Student: The target is a PqqD family peptide modification chaperone from an unclassified Mesorhizobium.

Target sequence: MTAYLFNADKFAFEVFADEIVVLDITEGTYFALGGWVVEIWPALAARQPVELIADAISQRYGVSGGTIADELSGLVAKLKDEAILRDAEPTDEGMVLAGATGDFRPLSFEKHVDMQDLLTLDPIHDVDPQKGWPSY

Starting binder: SEFMEVLEEYKEMVAELREEIRKGSVSKEEEREKAEEIKEKAQEAIEMIRNDEELSKQEKIAYIAEIYIALIALPRAANQ

A model of the two together, with the target as the first chain:
Amino acid sequence: MTAYLFNADKFAFEVFADEIVVLDITEGTYFALGGWVVEIWPALAARQPVELIADAISQRYGVSGGTIADELSGLVAKLKDEAILRDAEPTDEGMVLAGATGDFRPLSFEKHVDMQDLLTLDPIHDVDPQKGWPSY
Amino acid sequence: SEFMEVLEEYKEMVAELREEIRKGSVSKEEEREKAEEIKEKAQEAIEMIRNDEELSKQEKIAYIAEIYIALIALPRAANQ
């Protein structure tokens, strides 16, 4: 079975109700992952077999296993290209998925290379020279 | 530690506003005002974390990353 591991040396993530945000700690690039990945991200990021994840989602939503496997494979390819996930040995530990979060939504992947936009929440007052974090 | 109370309050402010945006129960003007309060709280928390003498470098980076991730997610709630 095929499994992956989150690259915690370079990235951080947080799971929100409707998306996952992944931050490159050193470069300030960030990614937004949407769709049913929210329900399975902790498993995918922690060496749970992708075949078991796909089976569980297929059963949950009544969507063909081939469709689920194709979506997951496409997302994983993008995550590997960005070094967010790497190949790993599958774990024997029991898989725990989050419950359904609503209607079935297809997977999505966004890459953002500039963090200035997320610090600009009031364009009327957009003159603060201290924007542009982080600074370590 | 002192920064943990500020960080917890910050996370609650973010979660509350994100939910209000998703439900459409906040005006654009209210959203901007609350987002500015959240940014000020984030700056307060980051300063306290940077100055905390008991945190390792790795712990500071992890907490600051958590703060930035929540800020990233906030404007995105309107697009969901």
């Amino acid at each position: 079975m095929t499994a992956y591991l989150f690259n915690a040396d370079k990235f951080a993530f947080e799971v929100f109700a409707d998306e996952i945000v992944v931050l490159d700690i050193t470069e300030g690039t960030y990614f937004a992952l949407g769709g049913w990945v929210v329900e399975i991200w902790p498993a995918l990021a922690a060496r749970q077999p992708v075949e078991l994840i796909a089976d569980a989602i297929s059963q949950r939503y009544g969507v063909s296993g081939g469709t689920i496997a194709d979506e997951l494979s496409g997302l994983v390819a993008k995550l590997k290209d960005e070094a967010i996930l790497r190949d790993a040995e599958p774990t024997d530990e029991g898989m725990v998925l989050a419950g359904a979060t609503g209607d079935f939504r297809p997977l999505s992947f966004e890459k953002h290379v500039d963090m200035q936009d997320l610090l600009t929440l009031d364009p009327i007052h957009d003159v603060d020279p201290q924007k542009g974090w982080p600074s370590y | 530690s002192e920064f943990m109370e500020v960080l917890e309050e910050y996370k609650e402010m973010v979660a509350e506003l994100r939910e209000e945006i998703r439900k459409g129960s906040v005006s654009k003007e209210e959203e901007r005002e609350k987002a500015e309060e959240i940014k000020e709280k984030a700056q307060e928390a980051i300063e306290m974390i940077r100055n905390d003498e008991e945190l390792s470098k790795q712990e500071k980076i992890a907490y600051i990353a958590e703060i930035y991730i929540a800020l990233i997610a906030l404007p995105r709630a309107a697009n969901q």

Tutor: Every structure and binding outcome here is a computed prediction, with no measurement behind it.

Student: The binder's Gln43 has no steady target contact, and its Ala65 grazes the target's Ala12 and Leu23. What is the expected affinity change for Q43V+A65W?

Tutor: A decrease, with no reliable pose predicted. Tryptophan may be too bulky for that spot, though either edit could be responsible.

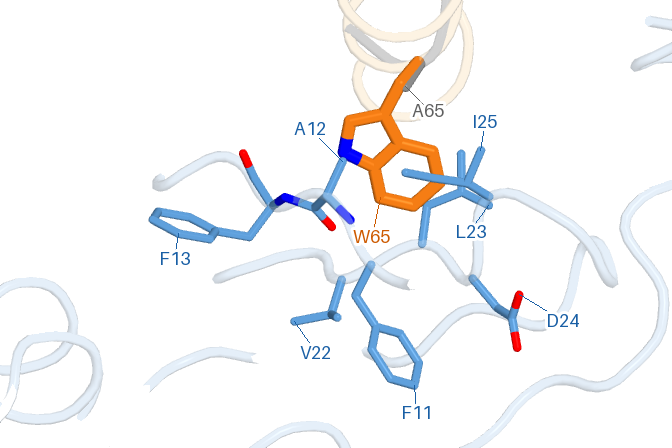
A65W near target Ala12, Leu23 and Ile25, with the old side chain gray, the new one orange and target residues blue. Dashes in these pictures mark polar contacts in a single prediction; some don't hold up in repeat predictions, and the text doesn't count them.

Student: Binder Ile64 rests on target Tyr136, and binder Ile72 on target Val21, Tyr30 and Leu118. Assume I64A+I72M were introduced. Is binding predicted to drop?

Tutor: Yes, and the pose becomes uncertain. Shrinking one hydrophobic side chain and making another more flexible may loosen the packing.

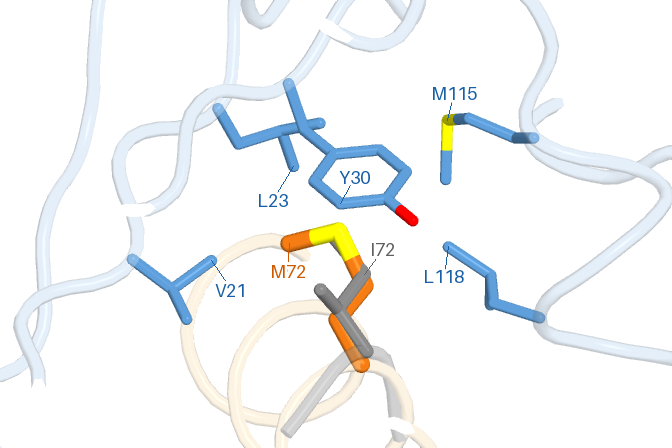
I72M near target Val21, Tyr30 and Leu118.

Student: Besides Ala65's light contact, the binder has Arg76 salt-bridging target Glu19 and Glu110. Does A65S+R76Y weaken the interaction?

Tutor: Yes, it is predicted to, leaving no clear pose. Tyrosine cannot replace the positive charge between those glutamates, though serine may also contribute.

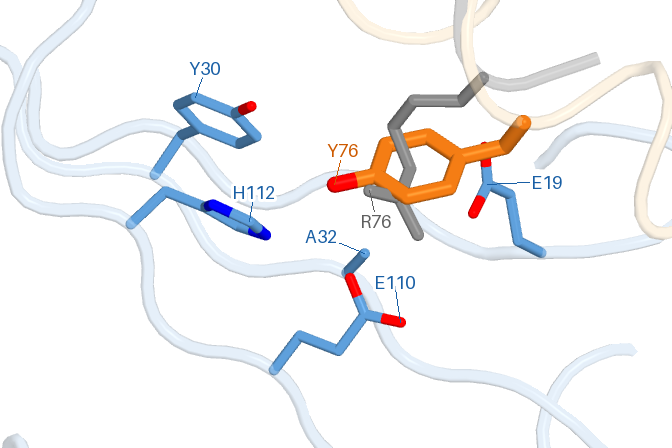
R76Y near target Glu19, Tyr30 and Glu110.

Student: Binder Leu74 makes no steady contact, while Ala65 just reaches target Ala12 and Leu23. How is binding affected by A65I+L74I?

Tutor: Negatively, in the prediction, again without a trustworthy pose. Position 65 may prefer alanine, but each replacement comes with another edit, so that remains a guess.

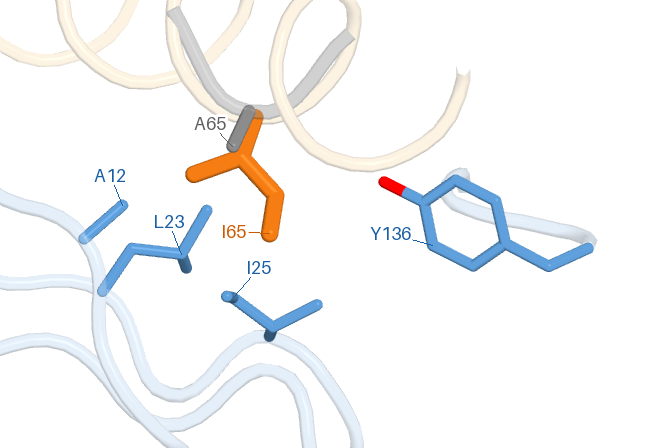
A65I near target Ala12, Leu23 and Ile25.

Student: The binder's own Glu19 and Arg32 have no steady target partners. Does E19D+R32E sacrifice binding strength?

Tutor: No, predicted strength is preserved. Neither new residue engages the target, which probably explains the tolerance, although the pose shifts and binder Ile72 leaves target Leu118. The starting design remains the parent sequence.

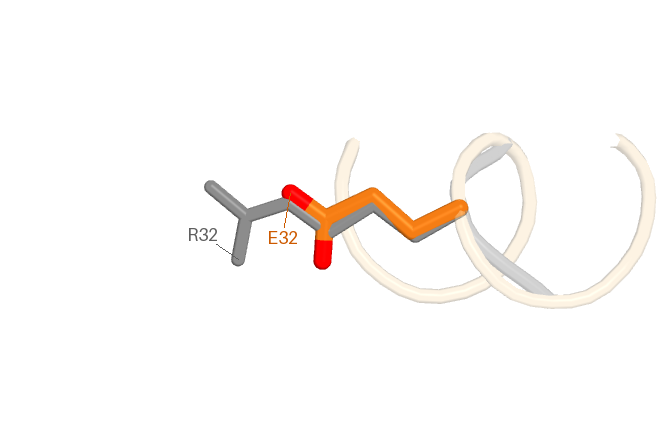
R32E, with no target residue close enough to draw.

Student: Binder Lys39 lies against target Leu121, and Gln43 has no regular partner. Can K39E+Q43R out-bind the parent sequence?

Tutor: Yes, it is predicted to, and both edits carry forward. Glu39 gives up Leu121 and Arg43 takes over, perhaps using the nonpolar stretch of its long side chain. The shifted pose also brings binder Ile46 onto target Pro123, and binder Lys57 onto target Val127 and Asp128.

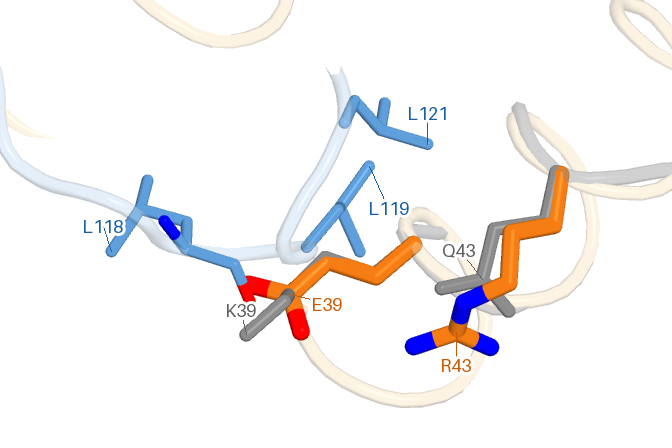
K39E+Q43R near target Leu118, Leu119 and Leu121.

Student: Binder Tyr68 now hydrogen-bonds to the backbone of target Leu121 and packs against Leu121, Pro123 and Trp133. Binder Arg76 pairs with target Glu19 and Glu110 and hydrogen-bonds to His112. What affinity change is expected for Y68L+R76Q?

Tutor: A large decrease, with no dependable pose. Leucine lacks the hydroxyl and glutamine the charge, so two polar anchors probably go together.

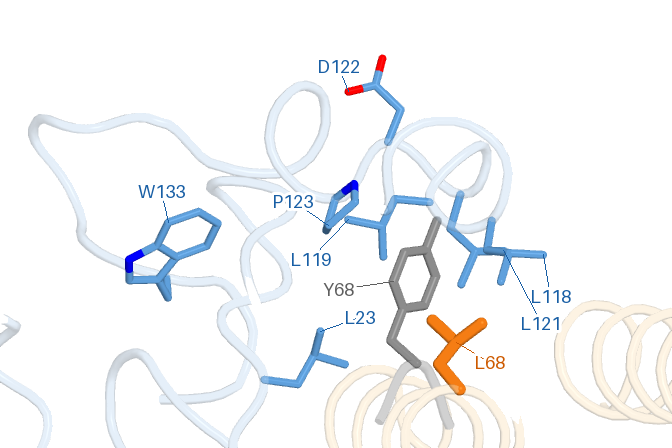
Y68L near target Leu121, Pro123 and Trp133.

Student: Tyr68 has those same contacts, and binder Ile69 nestles among target Ala12, Phe13, Glu14, Phe16, Val21 and Leu23. With Y68T+I69T, is binding predicted to drop?

Tutor: Yes, and no convincing pose emerges. Threonine is smaller and more polar than isoleucine, likely a poor fit for that largely hydrophobic patch, but its effect cannot be separated from losing the tyrosine.

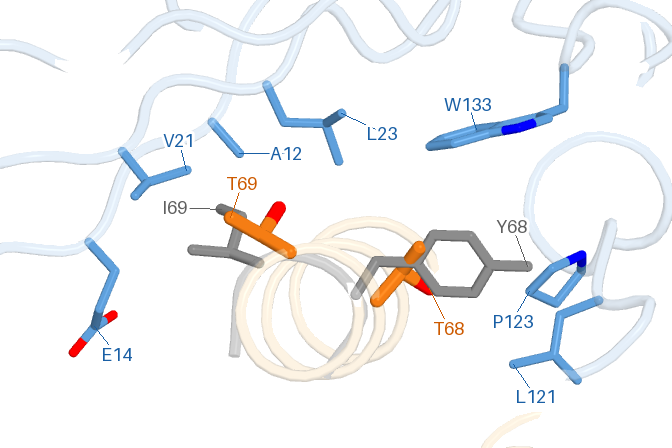
Y68T+I69T near target Ala12, Val21, Leu23 and Trp133.

Student: Binder Ala42 has no steady contact with the target. Does A42E weaken the interaction?

Tutor: No, the modelled interaction tightens, and the edit is kept. Glu42 finds no partner either, so the effect seems indirect. Binder Lys11 gains a salt bridge to target Glu14 and binder Glu66 no longer sits near that like charge, while contacts with target Pro123 disappear.

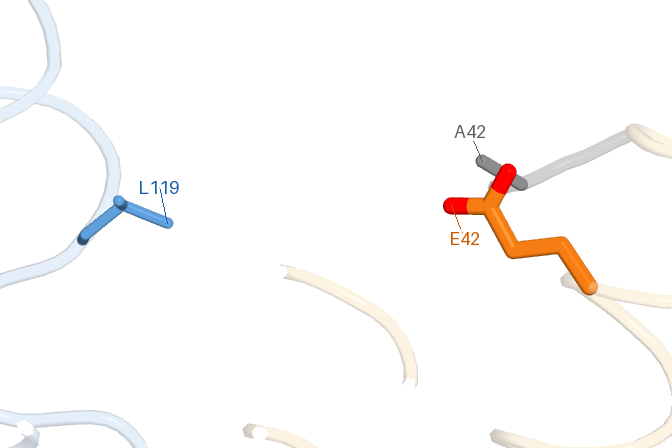
A42E near target Leu119.

Student: In this parent sequence, neither Ala62 nor Pro75 consistently touches the target. How is binding affected by A62Q+P75Q?

Tutor: Positively, by prediction, so both edits stay. Gln62 brushes target Ala12 and Ile25, and Gln75 packs against target Leu118. The pose shifts, bringing binder Ile61 onto Ile25 and binder Ile72 onto Leu118, while Lys11 loses its salt bridge. Longer reach may help, as may removing a proline from the helix.

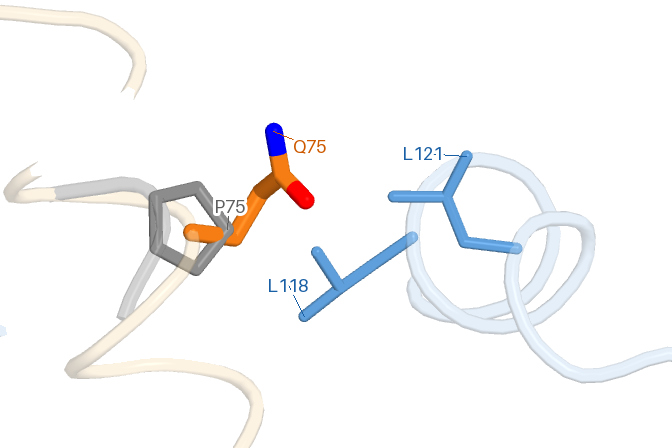
P75Q near target Leu118 and Leu121.

Student: Binder Lys11 now has no steady partner. Does K11F sacrifice binding strength?

Tutor: Yes, predicted strength falls sharply, and the pose is unresolved. The parent sequence's contacts don't explain this, although phenylalanine does rule out the earlier bridge to target Glu14.

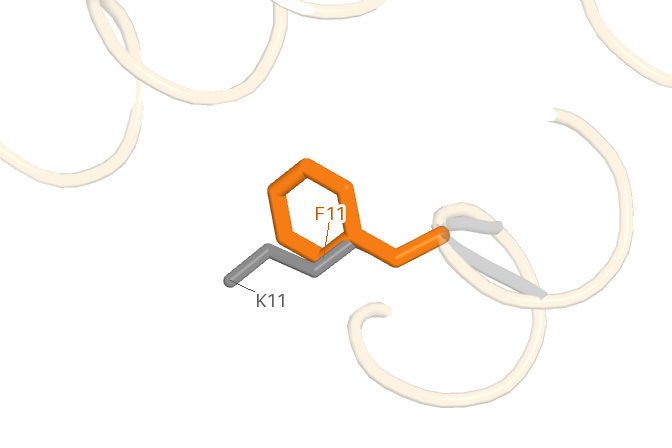
K11F, with no target residue close enough to draw.

Student: Binder Ala15 makes no steady contact, and Tyr68 now leans on target Trp133 and Pro134. Can A15N+Y68K out-bind the parent sequence?

Tutor: No, the prediction is a tie. In a shifted pose, Asn15 grazes target Phe16, Lys68 skims target Leu23, and binder Ile72 leaves Leu118. The aromatic ring seems dispensable here.

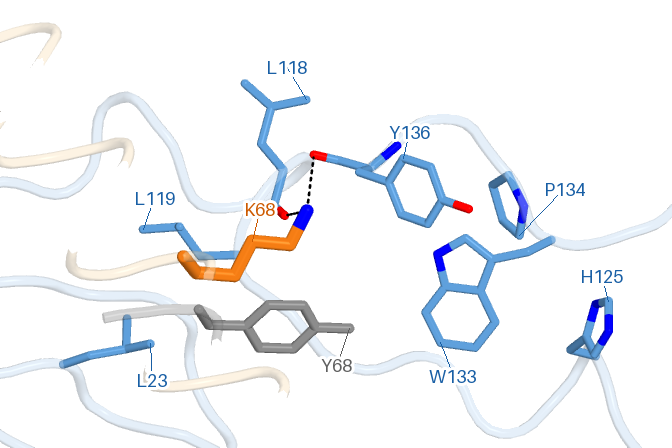
Y68K near target Leu23, Trp133 and Pro134.

Student: The parent sequence still has Tyr68 on target Trp133 and Pro134, and Glu39 without a partner. What is the expected affinity change for E39H+Y68K?

Tutor: None to speak of. The pose shifts, His39 stays unengaged, and Lys68 packs against Trp133. Lysine's long hydrocarbon stem may partly stand in for the ring. Neither lysine variant is adopted.

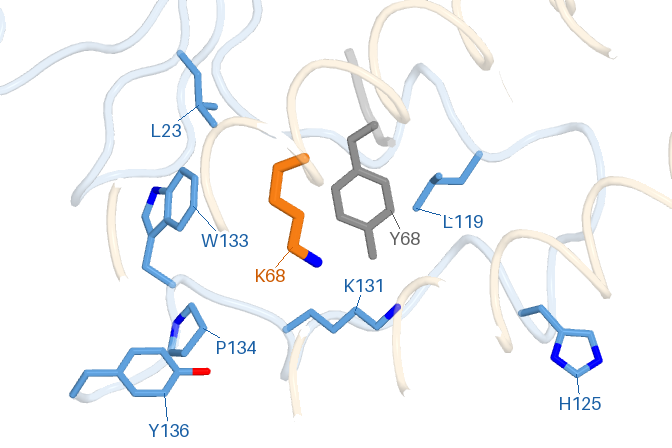
Y68K near target Leu23, Trp133 and Pro134.

Student: Binder Ala73 sits against target Phe16. Assume A73M were introduced. Is binding predicted to drop?

Tutor: Yes, steeply. Met73 reaches target Phe16, Glu19 and Val21, but the pose moves. Binder Arg50 gains target Val127, while binder Arg18 loses Phe16 and its salt bridges to target Asp18 and Glu19. The bigger side chain probably wedges the surfaces apart, costing more than its added contacts are worth.

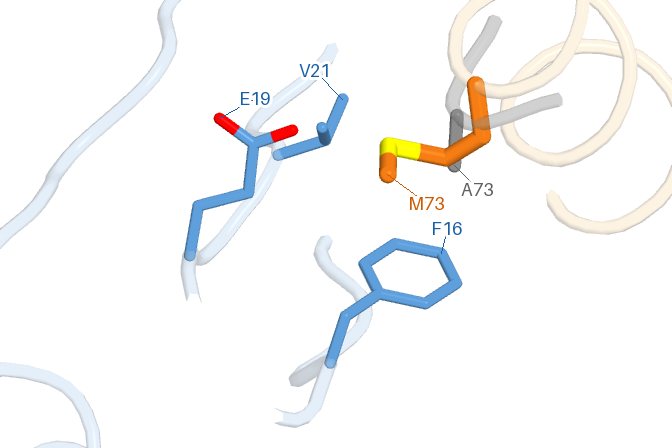
A73M near target Phe16, Glu19 and Val21.

Student: Binder Glu47 and Ala78 both lack steady target contacts. Does E47R+A78I weaken the interaction?

Tutor: No, it is predicted to tighten, and both edits join the parent sequence. The contacts don't show why. Neither new residue engages the target, binder Arg22 loses its bridge to target Asp18, and binder Ile61 leaves target Ile25.

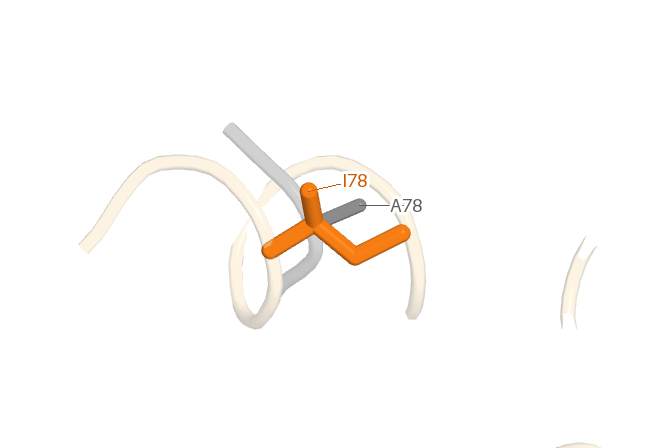
A78I, with no target residue close enough to draw.

Student: Binder Lys57 and Gln58 currently have no lasting hold on the target. How is binding affected by K57E+Q58E?

Tutor: It isn't, really, according to the prediction. The pose shifts, but neither glutamate finds a partner, so the added negative charge probably has little to act on. The parent sequence stands.

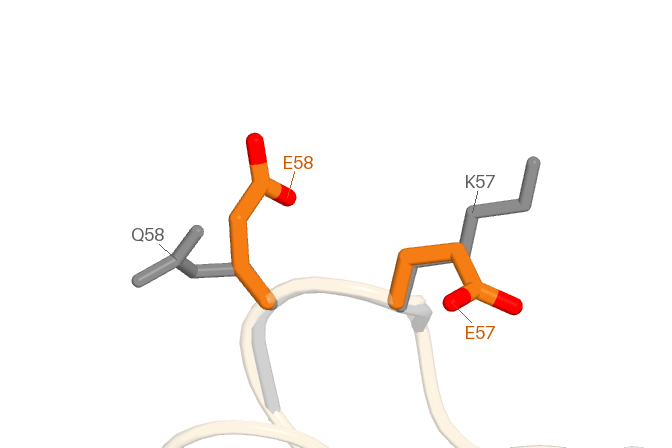
K57E+Q58E, with no target residue close enough to draw.

Student: Binder Glu66 has no steady contact, and Ala70 lightly touches target Phe16. Does E66S+A70G sacrifice binding strength?

Tutor: No, predicted strength improves, and both edits are retained. Ser66 settles against target Glu14, and Gly70 still grazes Phe16. As the pose shifts, binder Lys11 and Arg22 regain their bridges to target Glu14 and Asp18, though binder Ile72 leaves target Val21. A small neutral residue may approach Glu14 more easily than a glutamate, but the glycine could matter too.

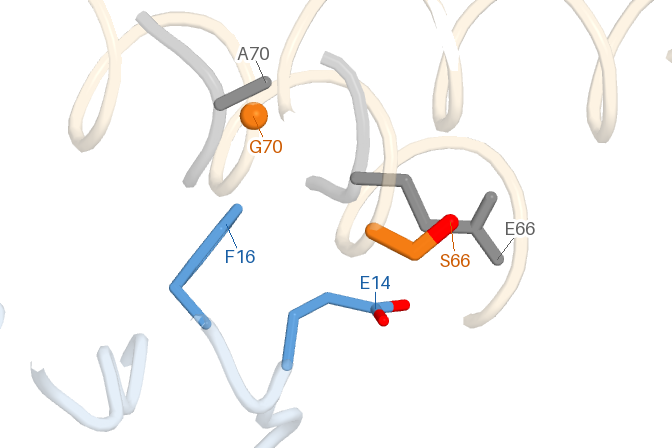
E66S+A70G near target Glu14 and Phe16.

Student: Binder Ala15 remains without a steady contact. Can A15N alone out-bind the parent sequence?

Tutor: No, they are predicted to tie. Asn15 just reaches target Phe16, and binder Ser66 trades packing against target Glu14 for a hydrogen bond to it. These changes seem too small to matter, and Ala15 stays.

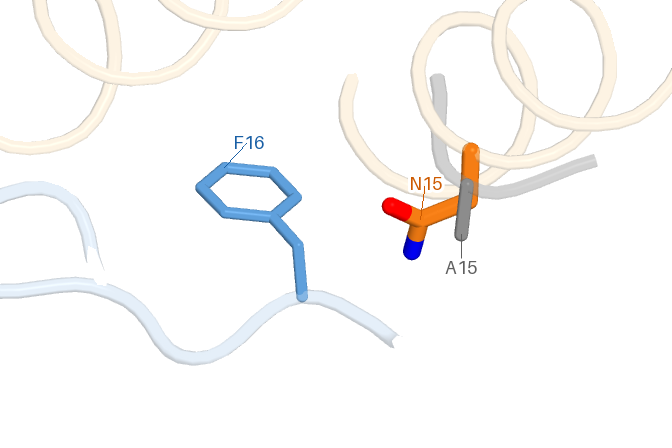
A15N near target Phe16.

Student: Which design comes out best overall?

Tutor: The one carrying K39E+A42E+Q43R+E47R+A62Q+E66S+A70G+P75Q+A78I. It is predicted to bind far better than the starting design, with a confidently modelled interface.

Its sequence: SEFMEVLEEYKEMVAELREEIRKGSVSKEEEREKAEEIEEKEREAIRMIRNDEELSKQEKIQYIASIYIGLIALQRAINQ

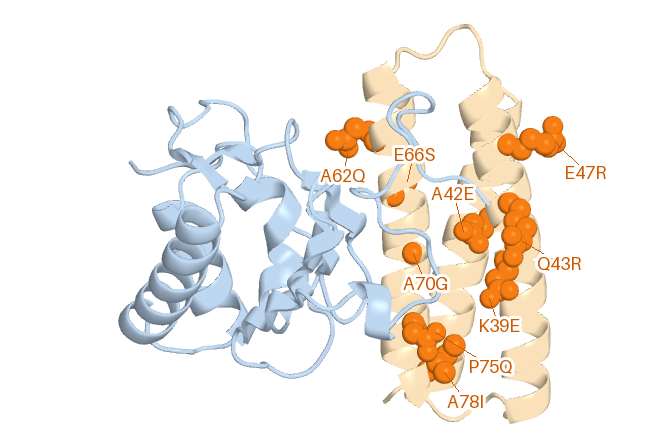
The final complex, with the target pale blue, the binder pale orange and side chains that differ from the start as orange spheres.

Student: So what does this target want from a binder?

Tutor: The predictions favor a hydrophobic face on the binder's third helix. Ile69 covers the target strand surface around Ala12, Val21 and Leu23, and Ile72 meets target Tyr30 and Met115. At the edges, binder Ile61 rests on target Ile25, and binder Ile64 and Tyr68 on target Pro134, with lysine tolerated at 68. Position 73 should stay small against target Phe16.

Around that core, they favor positive charges facing the target's acids: binder Lys11 with Glu14, Arg18 with Asp18 and Glu19, Arg22 with Asp18, and Arg76 with Glu19 and Glu110. Neutral polar residues fill out the rim, with binder Gln62 hydrogen-bonding to the backbone of target Ala8 and Phe11, Ser66 against target Glu14, and Gln75 against target Leu118, though each arrives with a second edit.

The clearest things to avoid are methionine at binder position 73 and phenylalanine at 11, each a large predicted loss on its own. Replacing Ala65, Ile69 or Arg76, or changing Ile64 and Ile72 together, also looks risky, though that evidence comes only from paired edits.